User: The target is the single-stranded DNA-binding protein from Mycoplasmatota.

Target sequence: MFNSVILIGRTVDDLKLITTETGLKTCRMTLACQRAFKNQETGEYETDFIPIQLWQVVAEAASQNVKKGSTVAVKARLVSRLVEAEGIKLRNIEVVGERVIFINLKSEENE

Starting nanobody, numbered sequentially: EVQLVESGGGVVQPGGSLRLSCVASRIYLMLNMLAWYRQTPGNQRDWLATIANNDEKSYADSVKGRFTVSRDNAKNTVYLQMNSLRPEDTALYYCRDEVTGYWGQGTLVTVSS

Modelled complex:
């Protein structure tokens, strides 16, 4: 069995580390990943905004190091989750980050 | 970092119609499953309608036949068309992204003569 995703992009916000009810640390990191080719109708390169969920030490490290506009590479996996409400079932796909590589960390100055 | 914004509320007479809009941030949200709720003072928020990205829809019995939910993917927007409005429909109306749990700020609907 094999499930792997590799993403390189820029973060759209600073990261906020939160703690779940069960005590797990997590943060959500959205990457702006520009497409390699132009939209036929507009003539512009489009951007995919890819939300990535990070957990535990991966989330802690990312939240401490990543600022808005940082370039990172992420090795992730796809996770299927069933969202169910009021008789409607929707299978949602999530990206779970396993490793974050800090390529270009945004800094106001070289502190 | 406003993720969901409701609009279209206002004052209407009984029997009137309104269309509410819920615009989602394309940066933060994919509109996979979005729902409408309403709240009167001192009460919990009541579920009204849900629409999923496959256009599957579900309605609370209290609004079935009068309210219609729809979506416009190009605008990243979900609508609630409210017809045959009654005074008891007076409430603050919210949209909620059911995947992430995020709520909008609400839009007020008042049905009165």
């Amino acid at each position: 069995m094999f499930n792997s995703v590799i993403l390189i992009g820029r973060t759209v916000d600073d990261l906020k580390l939160i703690t779940t009810e069960t005590g797990l640390k997590t943060c959500r990191m959205t990457l702006a990943c520009q497409r390699a080719f132009k939209n036929q109708e507009t003539g512009e390169y489009e951007t995919d905004f890819i939300p990535i969920q990070l957990w535990q030490v991966v989330a802690e490290a990312a939240s401490q190091n990543v600022k808005k506009g940082s370039t990172v590479a992420v090795k992730a996996r796809l996770v299927s989750r069933l969202v169910e409400a009021e008789g409607i079932k929707l299978r949602n796909i999530e990206v779970v980050g396993e490793r974050v590589i800090f390529i270009n960390l945004k800094s106001e100055e070289n502190e | 970092e406003v993720q969901l914004v409701e609009s279209g509320g206002g004052v209407v007479q009984p029997g009137g119609s309104l269309r509410l809009s819920c615009v989602a941030s394309r940066i933060y949200l994919m509109l996979n499953m979005l729902a409408w709720y309403r709240q009167t003072p001192g009460n919990q928020r009541d579920w009204l309608a849900t629409i999923a990205n496959n256009d599957e829809k579900s309605y609370a019995d209290s609004v079935k036949g009068r309210f219609t939910v729809s979506r416009d993917n190009a605008k990243n927007t979900v609508y609630l068309q409210m017809n045959s409005l009654r005074p008891e429909d007076t409430a603050l109306y919210y949209c909620r992204d059911e995947v992430t749990g995020y709520w909008g700020q609400g839009t007020l609907v008042t049905v009165s003569s």

Expert: All structures and outcomes here are computational estimates, with none measured experimentally.

User: What happens when the first trial swaps the nanobody's Tyr28 to Asn, Asn53 to Val and Lys57 to Arg?

Expert: It ranks lower than its parent, the starting design. Tyr28 in CDR1 rests against the target's Asp13 and hydrogen-bonds to it, while the two CDR2 residues only graze the target. Shorter Asn may not reach, but the variant has no reliable pose to confirm that.

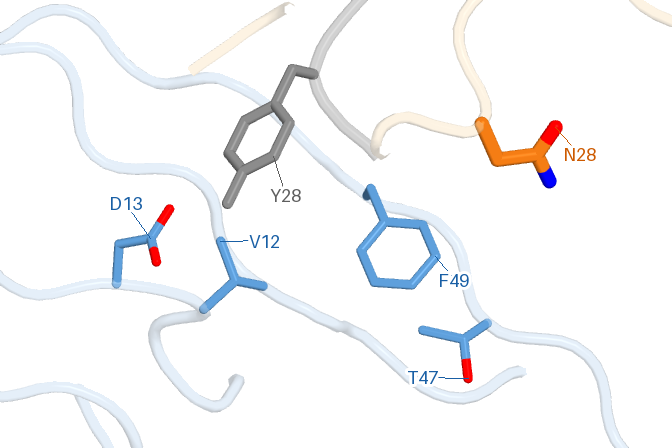
Tyr28 to Asn near target Val12, Asp13 and Phe49, overlaid on the parent's pose, with the old side chain gray, the new orange and target residues blue. The close-ups each come from a single predicted structure, whose polar contacts are dashed; some don't hold up in repeat predictions, and the text doesn't count them.

User: What about Tyr28 to Leu, Met33 to Leu and Thr50 to Ser?

Expert: These swaps are predicted to weaken binding greatly. In the parent, Met33 in CDR1 lies against the target's hydrophobic Val83, Ile88 and Leu90, and Thr50 in CDR2 also meets Ile88. Removing Tyr28's hydroxyl and Thr50's methyl while reshaping position 33 could loosen both contact areas, though the placement is uncertain.

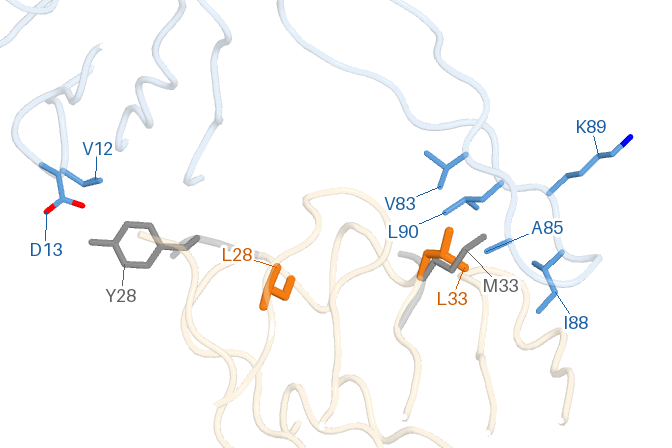
Met33 to Leu and Tyr28 to Leu near target Asp13, Val83, Ile88 and Leu90, overlaid on the parent's pose.

User: And Tyr28 to Phe with Asn32 to Asp?

Expert: The pair is inferior by the score. Phe28 settles against the target's Val12, Thr30 and Phe49 but cannot hydrogen-bond to Asp13. In CDR1, Asp32 loses Asn32's hydrogen bond to target Asn92. A new salt bridge from the nanobody's Arg26 to Asp13 apparently fails to compensate.

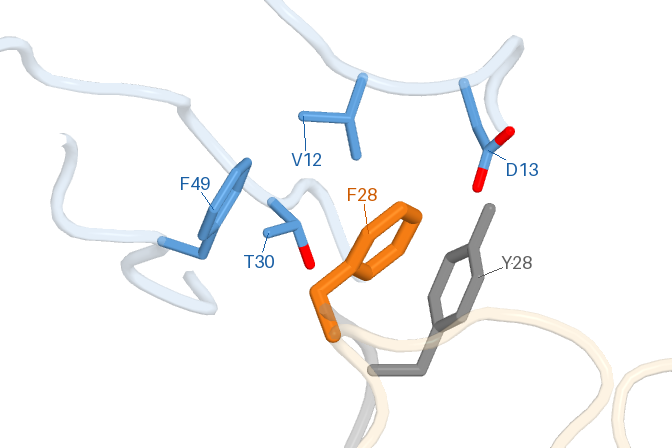
Tyr28 to Phe beside target Val12, Asp13, Thr30 and Phe49.

User: Suppose Asn32 to Asp comes with Tyr28 to Thr instead?

Expert: That ranks far lower than the parent, and no dependable pose emerges. Only position 28 differs from the previous trial, which suggests that an aromatic ring there covers target surface that little Thr cannot.

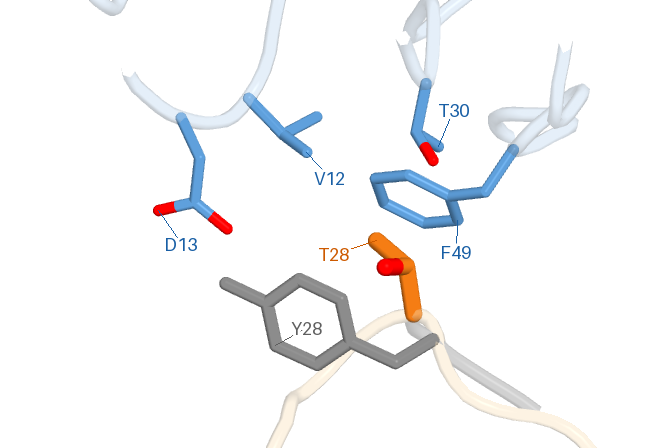
Tyr28 to Thr near target Val12, Asp13, Thr30 and Phe49.

User: How do Leu29 to Tyr and Met33 to Phe fare in CDR1?

Expert: They are predicted to strengthen binding, and this becomes the parent. Position 29 makes no lasting contact either way. Phe33 keeps the target's Val83, Ile88 and Leu90 and adds Ala85, so a broad ring plausibly suits this patch. The nanobody's Arg26 pairs with target Asp13, and Tyr28 shifts its packing toward Val12 and Thr30, although Asn32's hydrogen bond and Ile27's contact with target Phe49 disappear.

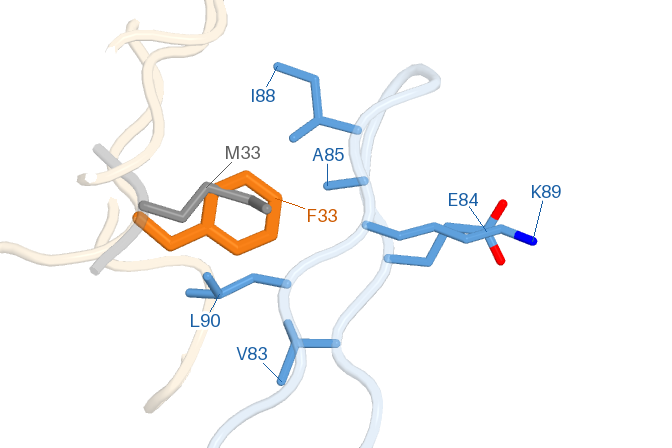
Met33 to Phe among target Val83, Ala85, Ile88 and Leu90.

User: What follows from Thr50 to Ile and Val99 to Phe?

Expert: The variant is far inferior by the score. The parent's Thr50 touches target Ile88, and Val99 in CDR3 hydrogen-bonds through its backbone to target Arg81. Both replacements are bulkier and might crowd the interface, but the complex cannot be modelled with confidence.

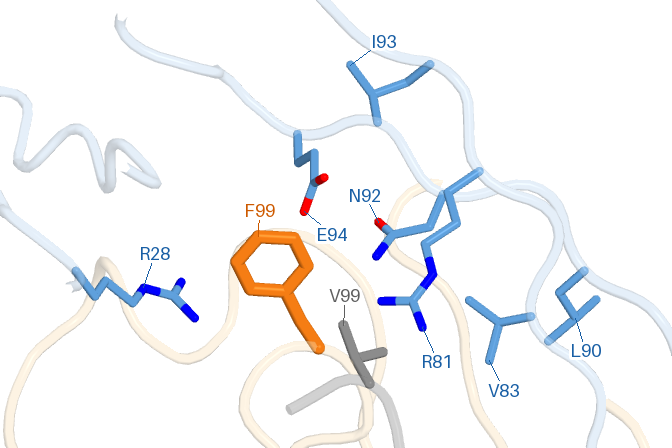
Val99 to Phe near target Arg81, Val83, Leu90 and Asn92.

User: And Ala52 to Leu with Glu98 to Val?

Expert: This ranks higher and takes over as parent. In CDR2, Leu52 packs against target Ile88, which Ala only brushed. In CDR3, Val98 retains Glu98's contact with target Ala85 and adds Val83. Both put nonpolar side chains against nonpolar surface, so either could help. The nanobody's framework Tyr37 gains a hydrogen bond to target Glu86 as Ser58 loses one.

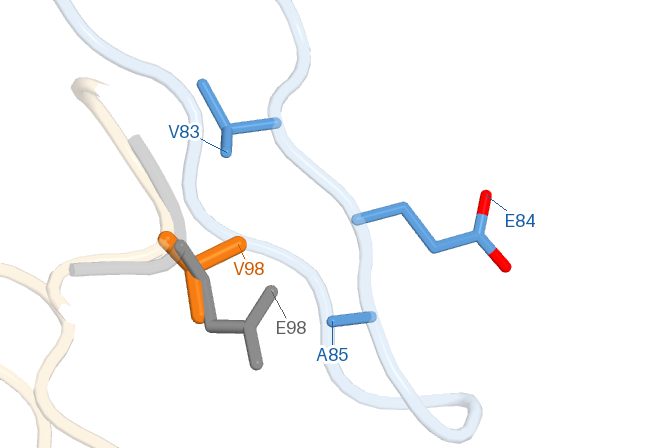
Glu98 to Val beside target Val83, Glu84 and Ala85.

User: What do Tyr28 to Phe, Phe33 to Leu and Val98 to Thr do?

Expert: Together they are predicted to diminish binding sharply. They remove the hydroxyl that bonds to target Asp13, take away the ring spanning Val83 to Leu90, and put a polar group where Val98 meets Val83 and Ala85. With no trustworthy pose, any of these could be responsible.

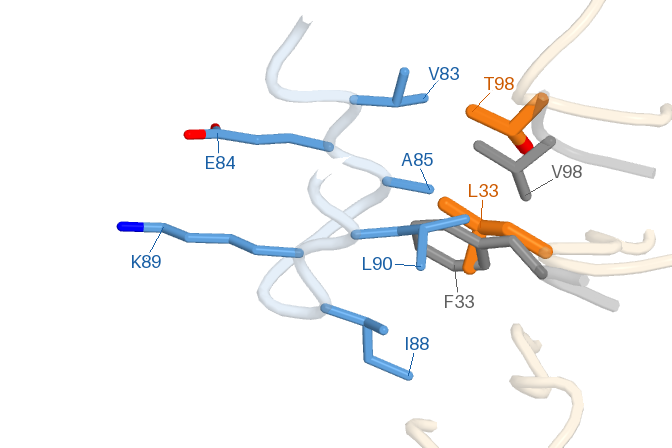
Phe33 to Leu and Val98 to Thr near target Val83, Ala85, Ile88 and Leu90.

User: What if Val98 to Thr accompanies Phe33 to Trp?

Expert: It ranks much lower than the parent. Trp may be too large for Phe33's place against target Val83, Ile88 and Leu90, or Thr98 may be the problem in both trials. The uncertain placement leaves that open.

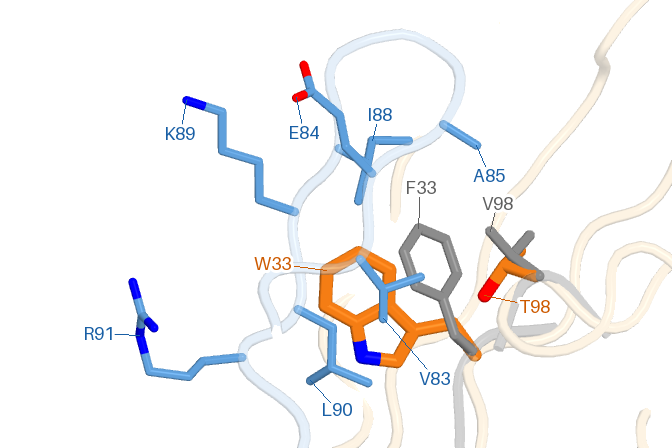
Phe33 to Trp and Val98 to Thr near target Val83, Ala85, Ile88 and Leu90, overlaid on the parent's pose.

User: How about Phe33 to Met and Leu34 to Val?

Expert: Predicted binding weakens substantially. Met33 touches the target's Ala85, Ile88 and Leu90 but gives up Val83, Glu84 and Lys89, and the nanobody's Trp47 loses Ile88. Position 34 has no persistent target contact, so the missing ring is the likelier cause, though Val34 could alter the fold.

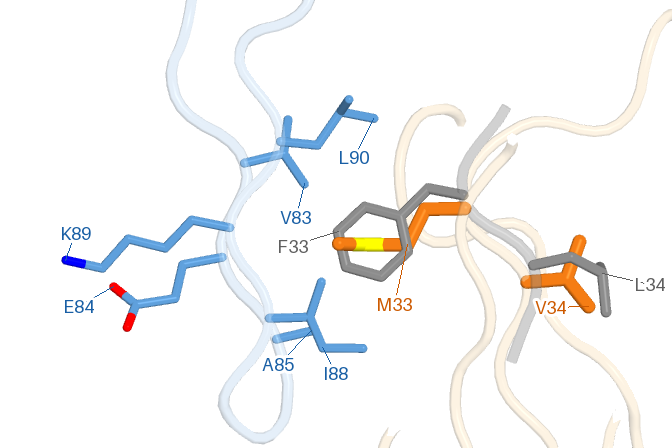
Phe33 to Met and Leu34 to Val, with target Val83, Glu84, Ala85, Ile88, Lys89 and Leu90.

User: And Asn32 to Lys, Asp55 to Gly and Ser58 to Ala?

Expert: The trio is superior by the score and is carried forward. Lys32 hydrogen-bonds to target Asn92, which the parent's Asn32 only skims, perhaps because Lys reaches farther. In CDR2, Ala58 keeps Ser58's contact with target Ile88, and position 55 stays clear of the target. The new bond may explain the gain, but no trial isolates it.

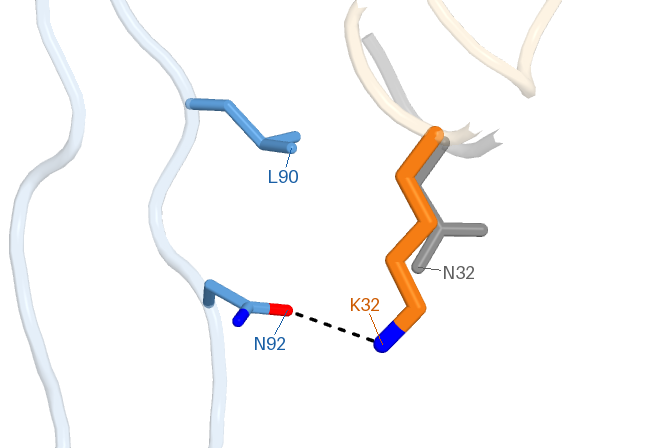
Asn32 to Lys beside target Leu90 and Asn92.

User: What comes of Tyr28 to Asp, Leu52 to Ile and Val99 to Leu?

Expert: They are predicted to diminish binding greatly. Asp28 keeps only the target's Phe49, losing Val12, Thr30 and the bond to Asp13, which its negative charge may repel. Ile52 still meets target Ile88. Leu99 packs against target Val83, Leu90 and Asn92, but the backbone bond to Arg81 goes, and neighboring Val98 loses Val83.

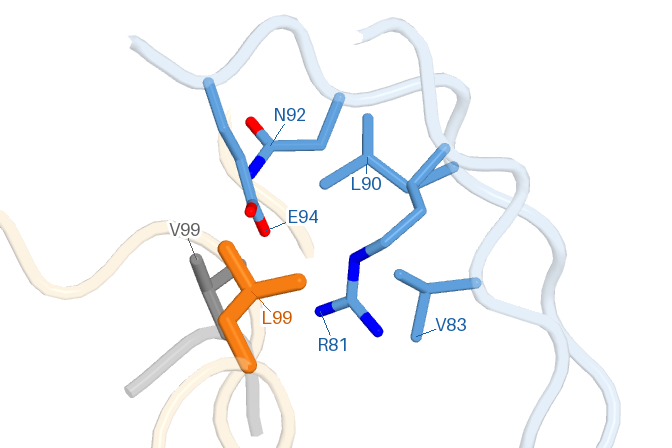
Val99 to Leu among target Arg81, Val83, Leu90 and Asn92.

User: What about Lys57 to Thr and Thr100 to Asn?

Expert: The ranking is about the same, and the parent stays. In CDR3, Asn100 replaces Thr's packing against target Arg28 with a hydrogen bond, seemingly an even trade. Position 57 makes no stable contact before or after.

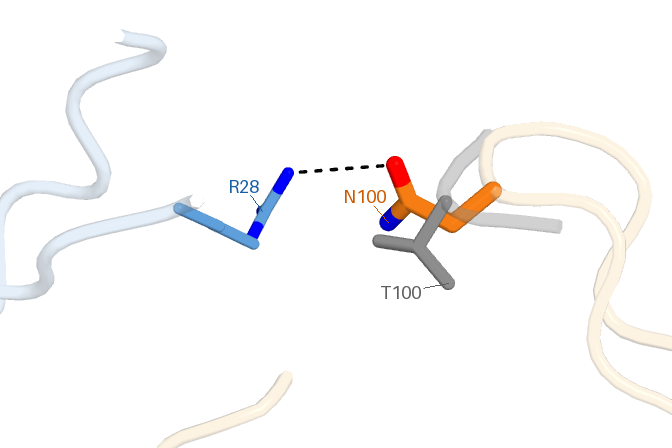
Thr100 to Asn beside target Arg28.

User: And Thr50 to Ile with Thr100 to Glu?

Expert: This ranks far lower. Glu100 forms a salt bridge with target Arg28, but the nanobody shifts. Ile50 only grazes the target's Ile88, and Phe33 loses Val83, Ile88 and Lys89. Either swap could drive the movement, and the lost packing appears to outweigh the charge pair.

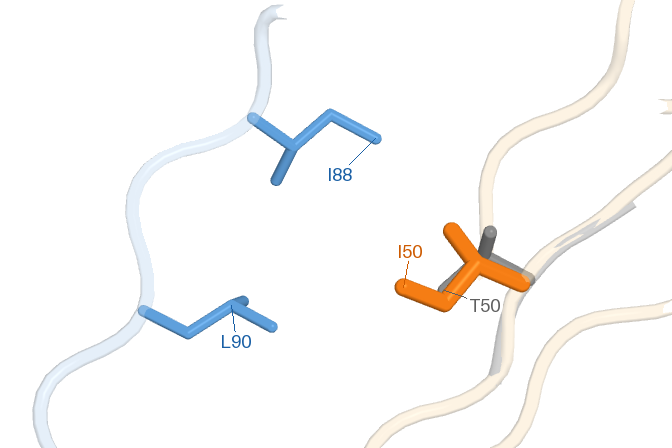
Thr50 to Ile near target Ile88 and Leu90, with the parent overlaid on the new pose.

User: How does Asn53 to Glu do alongside Thr100 to Asn?

Expert: Predicted binding is essentially unchanged, so neither swap is kept. Asn100 again hydrogen-bonds to target Arg28, and Glu53, like Asn, only brushes target Leu90. Both positions seem to tolerate some polar variation.

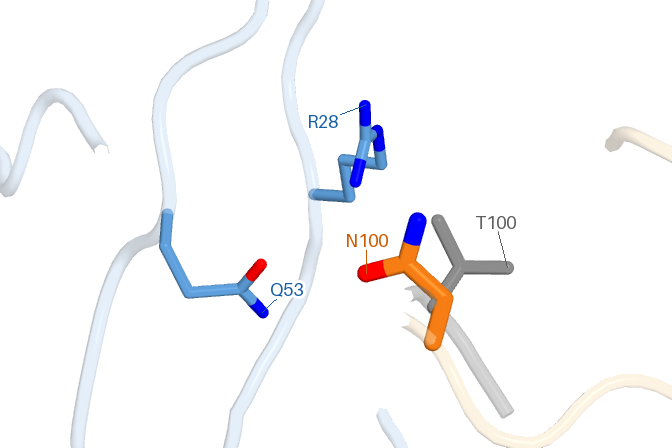
Thr100 to Asn with target Arg28 and Gln53.

User: What happens with Lys32 to Gly and Thr50 to Val?

Expert: The result is markedly inferior by the score, with no convincing pose. Gly has no side chain to bond with target Asn92 and may loosen CDR1. Val matches Thr50's size beside target Ile88 but lacks its hydroxyl. Their effects cannot be separated.

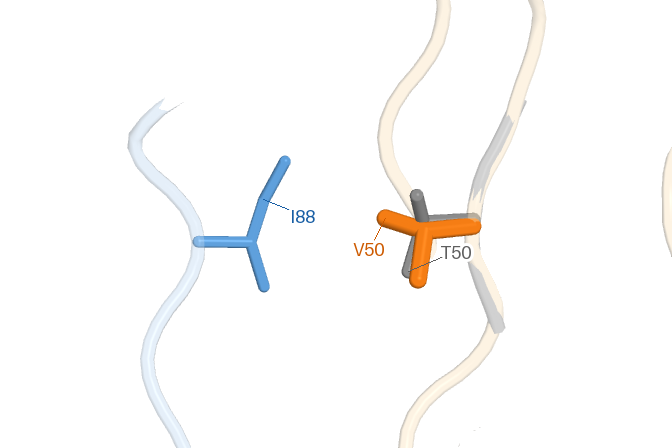
Thr50 to Val beside target Ile88, overlaid on the parent's pose.

User: Which design ranks highest, and what does this target want?

Expert: The design from trial 11 leads, ranking far higher than the start, with a moderately confident predicted interface. It carries Leu29 to Tyr, Asn32 to Lys, Met33 to Phe, Ala52 to Leu, Asp55 to Gly, Ser58 to Ala and Glu98 to Val.

Its sequence: EVQLVESGGGVVQPGGSLRLSCVASRIYYMLKFLAWYRQTPGNQRDWLATILNNGEKAYADSVKGRFTVSRDNAKNTVYLQMNSLRPEDTALYYCRDVVTGYWGQGTLVTVSS

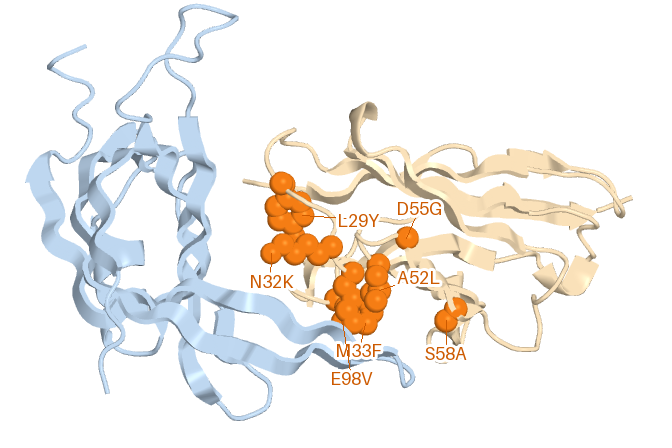
The whole final complex, with the target pale blue, the nanobody pale orange and side chains that differ from the start as orange spheres.

The predictions favor close packing over the target's Val83, Ala85, Ile88 and Leu90, with Phe at nanobody position 33, nonpolar Leu52, Ala58 and Val98, and Thr retained at 50. They also favor Tyr28, whose ring covers target Val12, Thr30 and Phe49 while its hydroxyl can bond to Asp13. Around these, the nanobody's Arg26 pairs with target Asp13, Glu1 with Lys16, Lys32 with Asn92, and Val99's backbone with Arg81. Position 100 accepts Thr or Asn beside target Arg28.

Although every swap comes in combination, the predictions argue against replacing Tyr28, Phe33 or Thr50, putting Asp or Gly at 32 or Thr at 98, enlarging Val99, or gaining a salt bridge at the expense of the hydrophobic packing.